Interviewer: The target is a GntR-family transcriptional regulator from Eubacteriales, and the binder is a 93-residue minibinder.

Target sequence: MSGNIKLKDQIYENILNEIIDGNYRQNDIITERELIEKYGVSKSPVREALVELCNEKILESRPRMGYQICPISIKEISDIVELRIILETAALEKTFARLKDGQIELLKKDVTEATKLHSEKKIARYWKSNISFHLLLCSFCGNEKICEAVERALKFSSRSAVQYYFSSSVHRNETTAQRHILLIEALEKRNLEEAKEVLKDDIMDLKREIVEGIIA

Starting design: KKKKKKSKDENDKRKRILKAIMDILIFEMNELQRILQKIQQELFELEMDNKEHGNDGDTEEEIKKKKEMIKIVKKIMKELFKEYVETEKKVSQ

Folding the sequences together gives this model.
């Protein structure tokens, strides 16, 4: 009974992760046959996963061709950035009075790992490390529903970034790490308003970069 | 107290106006993006057809026209984006 449902969900997540990893790009055509072969599964759960991805506007069916990644609109990016700023700054406020030195050390460790990934020049690892930093920071607030919403928004932002970043990831990774270091410094100073401003600027910079990439 | 509140109200109104301008610019860029996406998809399909059926002078001219339209739309979007960024800086004071 539940085998195809579980398999469908697994295929859905695999496809979504491939998109976030940059293995499927804006102009790529994705077909059922390719996915059946790639995952070694039957047609039915593949089709069900593709239908769900289309319903969520991640993929779009192209008659006679297969499936393409839905283009991301400037309005959608603007809306997601606004949502992230609202949720992430609120989560930071909730955490701030109780923020422990150990939690700051976890953030420092995350940034150090992100800096190492810069030398490997892998776009997917870069965006996974950005997701990791924001989720770790958000997790300190203790509200699982806020974290779930932030995670969904981060994945949308990262999908957008991967699709529109075609230049060297070296400069982008360095810039993001610098913003995260500034955020950590504000946390160390116990300056909430500075921390919120740096966090807001970090998220707004991503919107600016994605919009610029759409136009380029 | 009254003077301070009035000055805060004027600054708040200024920021709301600037944010409304940013919303309009986002809307305008989004509408141009829809046009851009449509032209880009038409170009993609023309280039696929031309490759499959051999080069055709009329098709190659249409491809060239669509590439020029894309350049024009992107130029307009870049101008709007510059205005958006400048307006955003004014909100921050």
């Amino acid at each position: 009974m539940s085998g195809n449902i579980k398999l469908k969900d697994q295929i859905y997540e695999n496809i979504l992760n491939e998109i976030i990893d940059g293995n499927y790009r804006q102009n790529d055509i994705i077909t059922e046959r390719e996915l059946i072969e790639k995952y070694g599964v039957s047609k039915s759960p593949v089709r069900e996963a593709l239908v769900e991805l289309c319903n969520e506007k991640i993929l779009e069916s192209r008659p006679r061709m297969g499936y393409q990644i839905c283009p991301i609109s400037i309005k959608e990016i603007s809306d997601i950035v606004e949502l992230r700023i609202i949720l992430e700054t609120a989560a930071l406020e909730k955490t701030f009075a109780r923020l422990k030195d150990g939690q700051i050390e976890l953030l420092k460790k995350d940034v150090t790992e992100a800096t190492k990934l810069h030398s490997e020049k892998k776009i997917a690892r870069y965006w996974k490390s950005n997701i990791s930093f924001h989720l770790l920071l958000c997790s300190f607030c203790g509200n699982e529903k806020i974290c779930e919403a932030v995670e969904r928004a981060l994945k949308f932002s990262s999908r957008s970034a991967v699709q529109y970043y075609f230049s060297s990831s070296v400069h982008r990774n360095e810039t993001t790490a610098q913003r995260h270091i500034l955020l950590i410094e504000a946390l160390e100073k116990r300056n909430l308003e500075e921390a919120k401003e740096v966090l807001k600027d970090d998220i707004m910079d991503l919107k600016r970069e994605i919009v610029e990439g759409i136009i380029a | 107290k009254k003077k301070k509140k009035k000055s805060k109200d004027e600054n708040d109104k200024r920021k709301r106006i600037l944010k409304a301008i940013m919303d309009i610019l986002i809307f305008e860029m989004n509408e141009l993006q829809r046009i851009l996406q449509k032209i880009q998809q038409e170009l993609f399909e023309l280039e696929m057809d031309n490759k499959e059926h051999g080069n055709d002078g009329d098709t190659e001219e249409e491809i060239k026209k669509k590439k020029e339209m894309i350049k024009i739309v992107k130029k307009i979007m870049k101008e709007l984006f510059k205005e958006y960024v400048e307006t955003e800086k004014k909100v921050s004071q």

Every structure and binding effect we discuss here was calculated by computer; none was measured in a lab. The first mutant is Gln41Asp/Met77Glu, with one swap in each of the binder's two interface helices. What happens?

Designer: Predicted affinity is about unchanged, so the starting design remains the current lead. In that design, the binder's Gln41 only grazes the target's Arg62 and Gln68, while its Met77 rests against the target's Ile215. Neither Asp41 nor Glu77 keeps a steady contact. An acid is a poor replacement for a greasy side chain against isoleucine, but the binder also settles into a different pose, so the lost contacts can't be read as a simple cost of either swap.

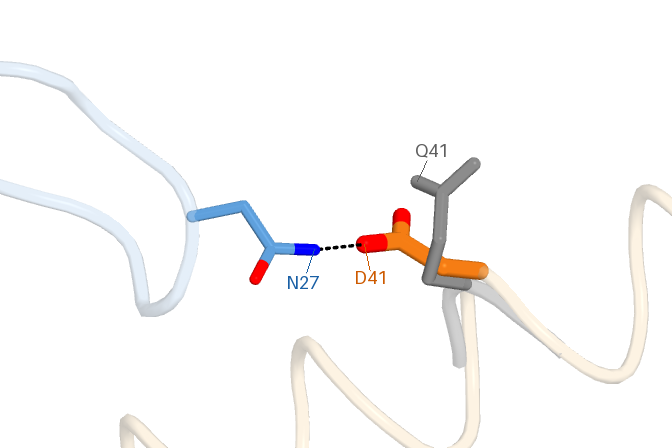
Gln41Asp, with the old side chain in gray, the new one in orange and the target's Asn27 in blue; the old binder is laid onto the new pose. In every panel, a dashed line is a polar contact in that particular model; the text counts only contacts that most of the models share.

Interviewer: Next is Phe81Trp, in the binder's second helix. What does the larger aromatic ring do?

Designer: It is predicted to bind better, and it becomes the current lead. Phe81 already lies against four residues of one target helix: Arg208, Val211, Glu212 and Ile215. Trp81 keeps all four and adds a hydrogen bond to Glu212. The likely reason is that tryptophan offers a broad aromatic surface plus a polar N–H, which suits a patch that is part greasy, part charged. The binder's Met29 also picks up contact with the target's Ile74.

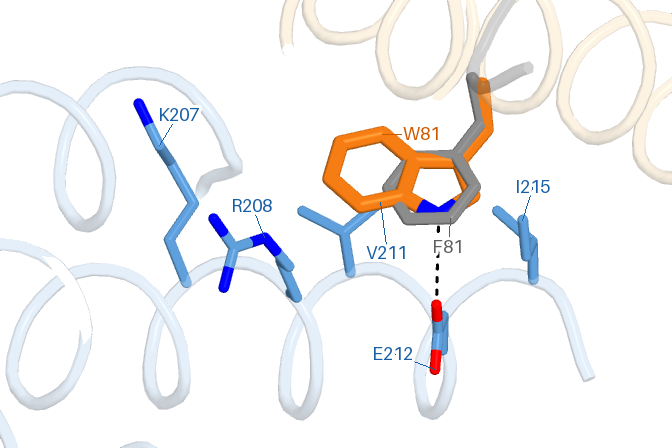
Phe81Trp beside the target's Lys207, Arg208, Val211, Glu212 and Ile215.

Interviewer: Met77Ile exchanges one greasy side chain for another, this time without touching position 41. How does it fare?

Designer: It is computed to be strongly unfavorable, and the current lead stays. Met77 packs against the target's Ile215, but for Ile77 the prediction doesn't settle on a trustworthy arrangement of the two proteins. That leaves no reliable new contacts to compare, so they can't explain the drop. Greasiness alone evidently isn't enough for this position in the model.

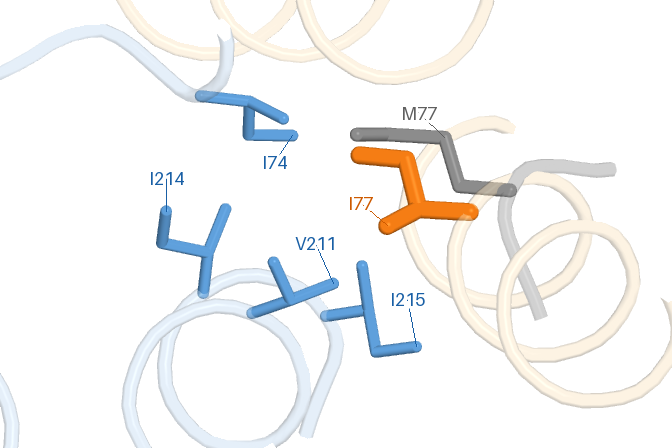
Met77Ile near the target's Ile74, Val211, Ile214 and Ile215, with the variant laid onto the earlier design's pose.

Interviewer: Back to the first helix, with Gln41Phe on its own. What does an aromatic residue do there?

Designer: Predicted affinity barely moves, and the lead is kept. Gln41 lies against the target's Arg62, and Phe41 does the same. An aromatic ring can sit comfortably on an arginine side chain, but here it seems to replace one adequate contact with another. The binder's Ile26 gains contact with the target's Lys75, again without a visible benefit.

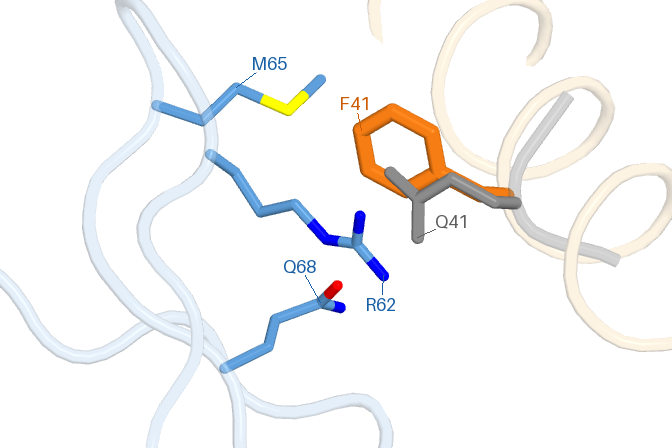
Gln41Phe beside the target's Arg62, Met65 and Gln68.

Interviewer: Now a pair, Met29Tyr/Tyr84Trp, one swap per helix. Do the aromatics help?

Designer: No, this mutant is predicted to bind worse, and the lead holds. Before the change, Met29 touches the target's Ile74 and Tyr84 hydrogen-bonds to the target's Lys207. Afterwards, neither Tyr29 nor Trp84 has a steady contact, and the pose has shifted. Losing a greasy contact and a polar one together may account for the result, but the pair doesn't show which swap matters more.

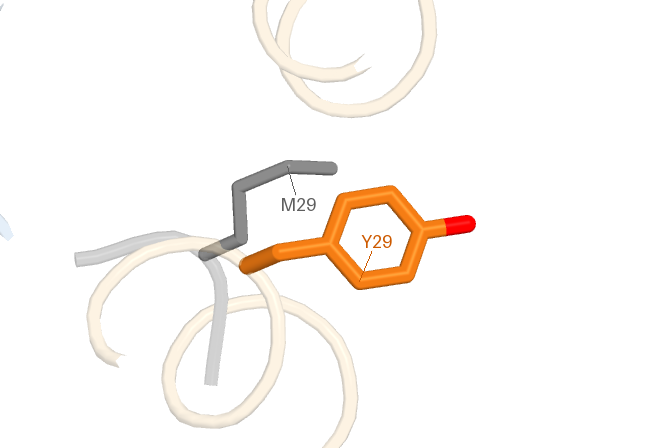
Met29Tyr, with the old binder laid onto the new pose.

Interviewer: Glu45Asp/Trp81Phe shortens an acid in helix 1 and puts phenylalanine back at 81. What is the effect?

Designer: It is predicted to destabilize the complex, so Trp81 stays in the lead. Phe81 still packs on the target's Val211, Glu212 and Ile215, but the hydrogen bond to Glu212 goes, as does the contact with Arg208. Met29 also lets go of Ile74. Position 45 touches nothing on the target with either acid. The loss of Trp81's polar contact is a reasonable explanation, and it agrees with the earlier gain from Phe81Trp, though Glu45Asp can't be wholly excluded.

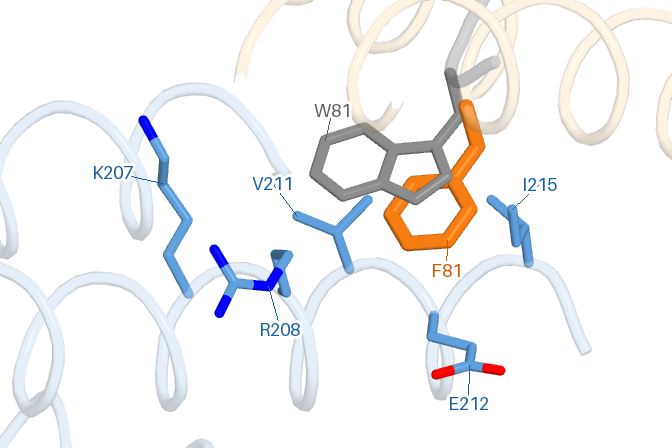
Trp81Phe beside the target's Lys207, Arg208, Val211, Glu212 and Ile215.

Interviewer: Glu79Ala/Glu83Ile removes two negative charges from helix 2. Does that matter?

Designer: Yes, predicted affinity increases, and this mutant becomes the current lead, with Trp81 still in place. Neither position has a steady target contact before or after, so the benefit isn't a direct one. Elsewhere, the binder's Ile26 gains contact with the target's Lys75, and its Glu88 with Met204. Those small additions may contribute, but the contacts don't really explain the gain, and the two swaps were never separated.

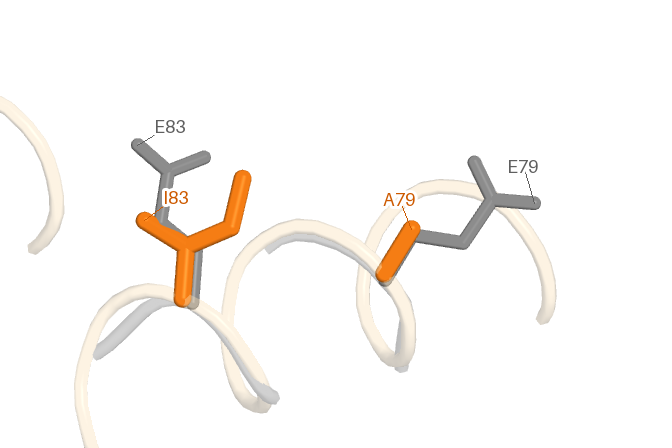
Glu79Ala/Glu83Ile in the binder's second helix.

Interviewer: On that new lead, Gln41Phe returns alongside Asp58Glu. Any different this time?

Designer: Binding is computed to be about equal, and the lead is unchanged. Gln41 has only slight contact with the target's Arg62 and Gln68; Phe41 packs more firmly on Arg62. Position 58 is away from the target with either acid. Asn30 gains a hydrogen bond to the target's Ser73, while Phe44 loses Asn27 and Lys78 loses Ala216. Gains and losses may simply offset each other.

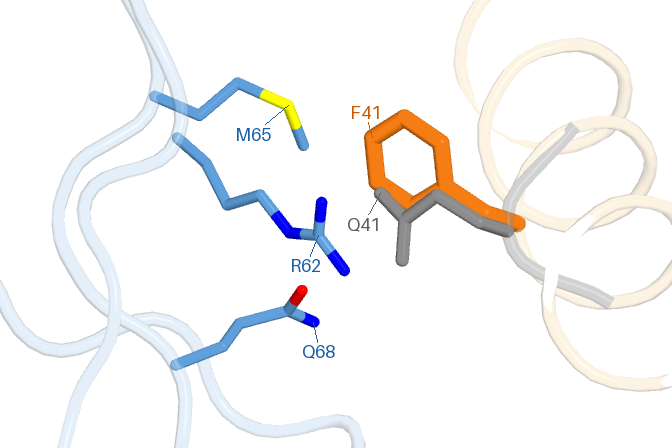
Gln41Phe beside the target's Arg62, Met65 and Gln68.

Interviewer: Asn30Thr is a smaller polar residue in helix 1. What does it do?

Designer: The prediction is essentially neutral, and Asn30 stays in the lead. The Asn30 side chain hydrogen-bonds to the target's backbone at Ile74 and Lys75, and also packs on Lys75. Thr30 keeps the packing and the bond at Lys75 but gives up the one at Ile74. Both side chains are small and can hydrogen-bond, which probably explains the tolerance.

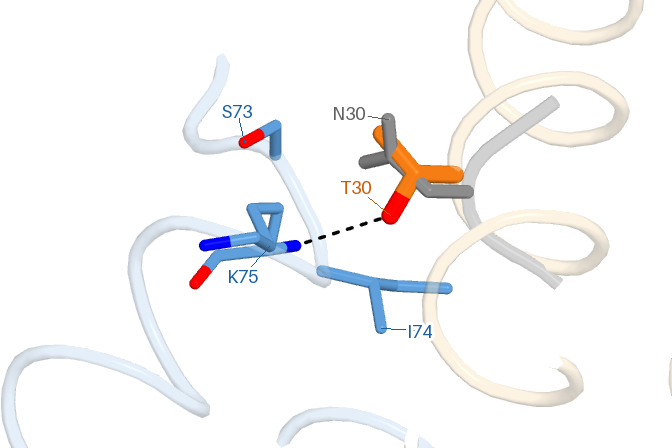
Asn30Thr beside the target's Ser73, Ile74 and Lys75.

Interviewer: Then combine them: Asn30Thr/Gln41Phe. Do they add up to anything?

Designer: Nothing noticeable; predicted affinity stays level and so does the lead. Thr30 behaves as it does alone, keeping Lys75 and losing the bond at Ile74. Phe41 now reaches the target's Arg62, Met65 and Gln68, its widest contact so far, yet Phe44 drops Asn27. The extra greasy surface at 41 may be partly paid for by that loss.

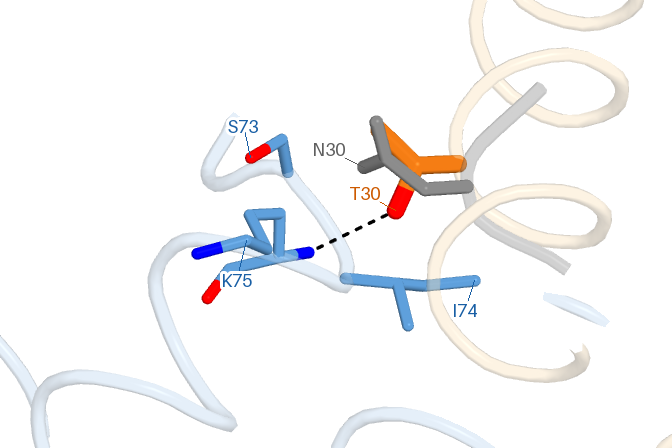
Asn30Thr, from the paired mutant, beside the target's Ser73, Ile74 and Lys75.

Interviewer: Lys78Arg keeps the positive charge in helix 2. Is arginine equivalent?

Designer: Near enough: there is no meaningful predicted change, and Lys78 is retained. The lysine packs on the target's Ile215 and Ala216. Arg78 stays on Ile215 and its side chain adds a hydrogen bond to that residue's backbone, but it leaves Ala216. Two long, positively charged side chains seem able to do much the same job here.

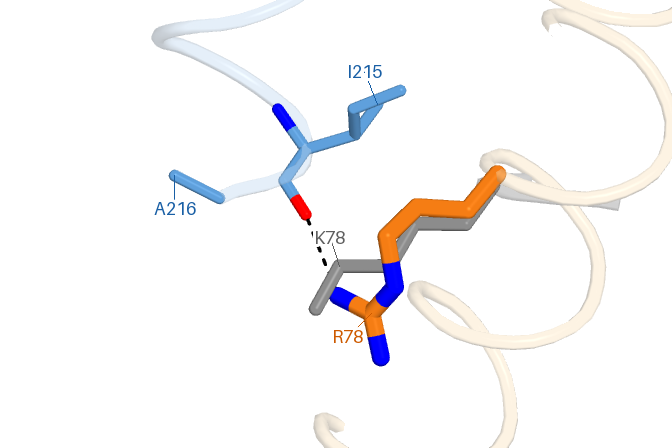
Lys78Arg beside the target's Ile215 and Ala216.

Interviewer: Met69Gln makes helix 2 more polar. What follows?

Designer: Predicted binding is much the same, and the lead stands. Neither Met69 nor Gln69 has a steady contact with the target, which fits a neutral result. The binder's Gln41 does gain a hydrogen bond to the target's Arg62, but it brings no clear advantage.

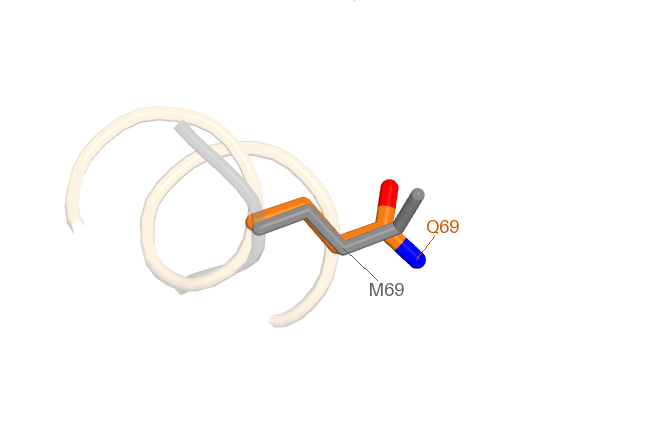
Met69Gln in the binder's second helix.

Interviewer: Lys74Glu/Lys78Met removes two positive charges, reversing one of them. How does the complex respond?

Designer: Badly: predicted affinity decreases by a large margin, and both lysines stay. Lys74 packs on the target's Ile215 and its side chain hydrogen-bonds to the backbone of Ala216. Glu74 loses that bond and has only a faint touch on Ile215. Met78 keeps Ile215 but not Ala216, and Met48 comes away from the target's Met65. The charge reversal at 74 is a plausible culprit, since an acid can't replace lysine's positive charge, but the pair leaves the blame shared.

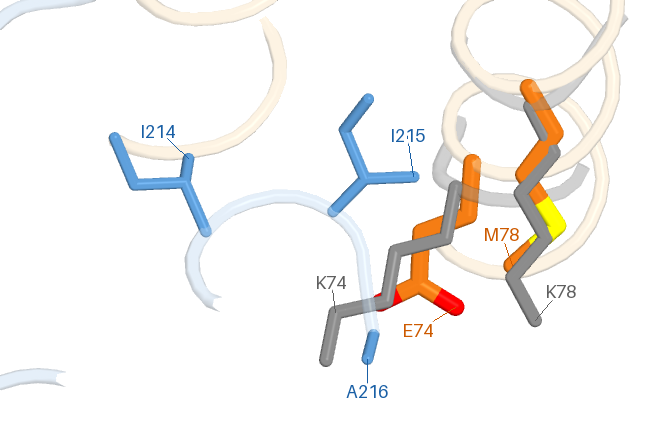
Lys74Glu/Lys78Met beside the target's Ile214, Ile215 and Ala216.

Interviewer: Position 77 again, now Met77Val. Does a smaller greasy residue fit?

Designer: It is computed to be unfavorable, and Met77 remains. Val77 still packs on the target's Ile215, so the main contact survives. Asn30 gains a hydrogen bond to Ser73, while Lys78 loses Ala216. Valine's smaller size may fill the space less well, but that can't be the whole story at 77, because isoleucine is bulkier than valine and fares even worse.

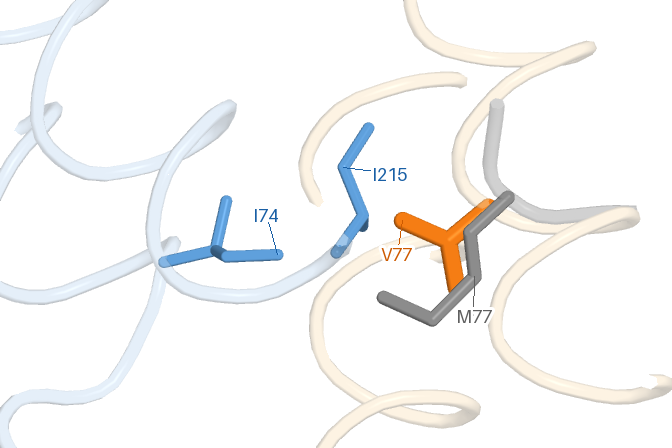
Met77Val beside the target's Ile74 and Ile215.

Interviewer: Gln37Leu/Gln41Phe makes two polar positions in helix 1 greasy. What is the result?

Designer: There is little to separate it from the lead, which stays put. Leu37 packs on the target's Pro71 just as Gln37 does. Phe41 covers Arg62 and Met65, and the binder's Tyr84 adds packing on Lys207, while Phe44 again loses Asn27. Proline accepts either neighbor at 37, perhaps because the contact is mostly packing.

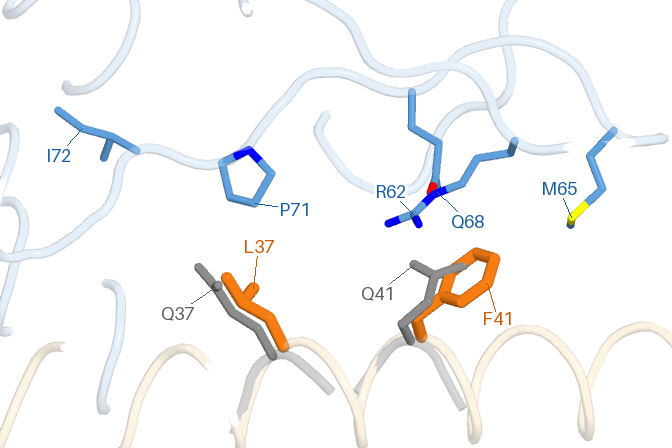
Gln37Leu/Gln41Phe beside the target's Arg62, Met65, Gln68, Pro71 and Ile72.

Interviewer: Lys6Met is near the start of the binder. Does it register?

Designer: Hardly; the mutant is predicted to bind about as well as the lead, which is kept. Position 6 has no steady target contact with either residue, consistent with a neutral swap. Asn30 gains its hydrogen bond to Ser73 here too, with no evident payoff.

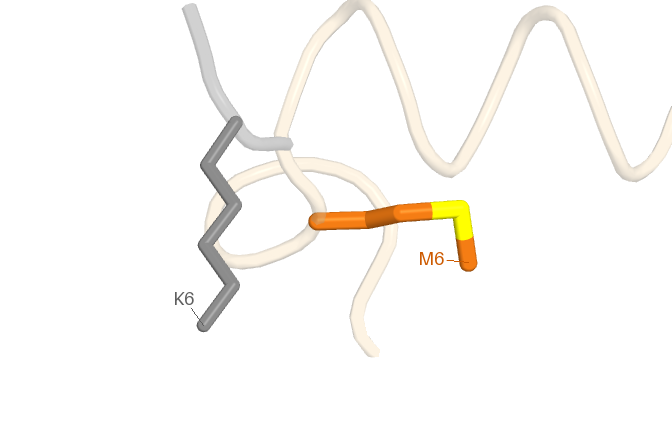
Lys6Met, with the old binder laid onto the new pose.

Interviewer: And Ile26Val/Trp81Arg, which trims helix 1 and puts a positive charge at 81?

Designer: It is predicted to destabilize the complex severely, and the lead survives. Ile26 packs on the target's Ile74, Lys75 and Ser78; Val26 only brushes Ile74 and Ser78. Arg81 forms a salt bridge with Glu212 and keeps Val211 and Ile215, but loses Arg208. The salt bridge evidently doesn't make up for the lost aromatic surface and trimmed isoleucine, though their shares can't be told apart.

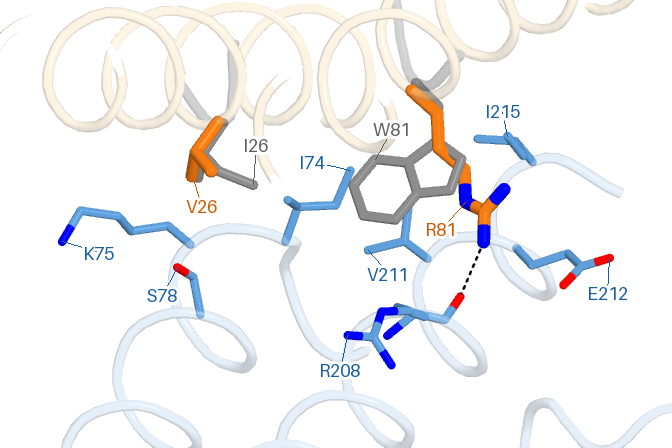
Ile26Val/Trp81Arg beside the target's Ile74, Lys75, Ser78, Arg208, Val211, Glu212 and Ile215.

Interviewer: So which design comes out on top?

Designer: The lead carrying Phe81Trp, Glu79Ala and Glu83Ile. It is predicted to bind better than the starting design.

Final design: KKKKKKSKDENDKRKRILKAIMDILIFEMNELQRILQKIQQELFELEMDNKEHGNDGDTEEEIKKKKEMIKIVKKIMKALWKIYVETEKKVSQ

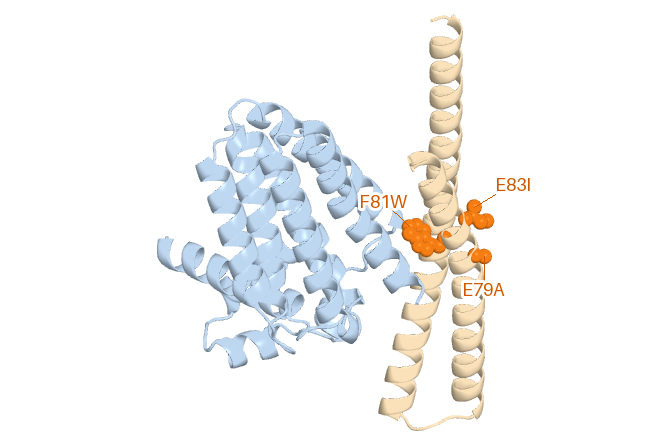
The whole final complex, with the target in pale blue, the binder in pale orange and the side chains that differ from the start as orange spheres.

Interviewer: What does this target want from a binder?

Designer: The predictions favor a large aromatic at 81, set against the target's Arg208, Val211, Glu212 and Ile215. Tryptophan, which can also hydrogen-bond to Glu212, looks better than phenylalanine; arginine does poorly, though it was tried only alongside Ile26Val. At 77, they favor methionine on Ile215 over valine or isoleucine. Glutamate there was neutral only with Gln41Asp and in a different pose, so it is no safe substitute.

They also favor keeping lysine at 74, where it reaches Ala216's backbone, and a long positive side chain at 78, where arginine also serves. The warning against acid at 74 is tentative because both lysines changed together. In helix 1, Ile26 and Met29 offer greasy contact to Ile74, and Tyr84 in helix 2 bonds to Lys207; changes at these positions accompany losses, but none was tested alone.

Other positions are more forgiving. A small hydrogen-bonding residue suits 30, glutamine or leucine works at 37, and 41 accepts glutamine or phenylalanine. Gln33, Phe44, Met48 and Glu88 also touch the target but were never varied, so their importance is untested. Away from the contacts, losing the glutamates at 79 and 83 is favored as a pair, for reasons the contacts leave open. The broader caution is that an added contact, even a salt bridge, doesn't guarantee better predicted binding.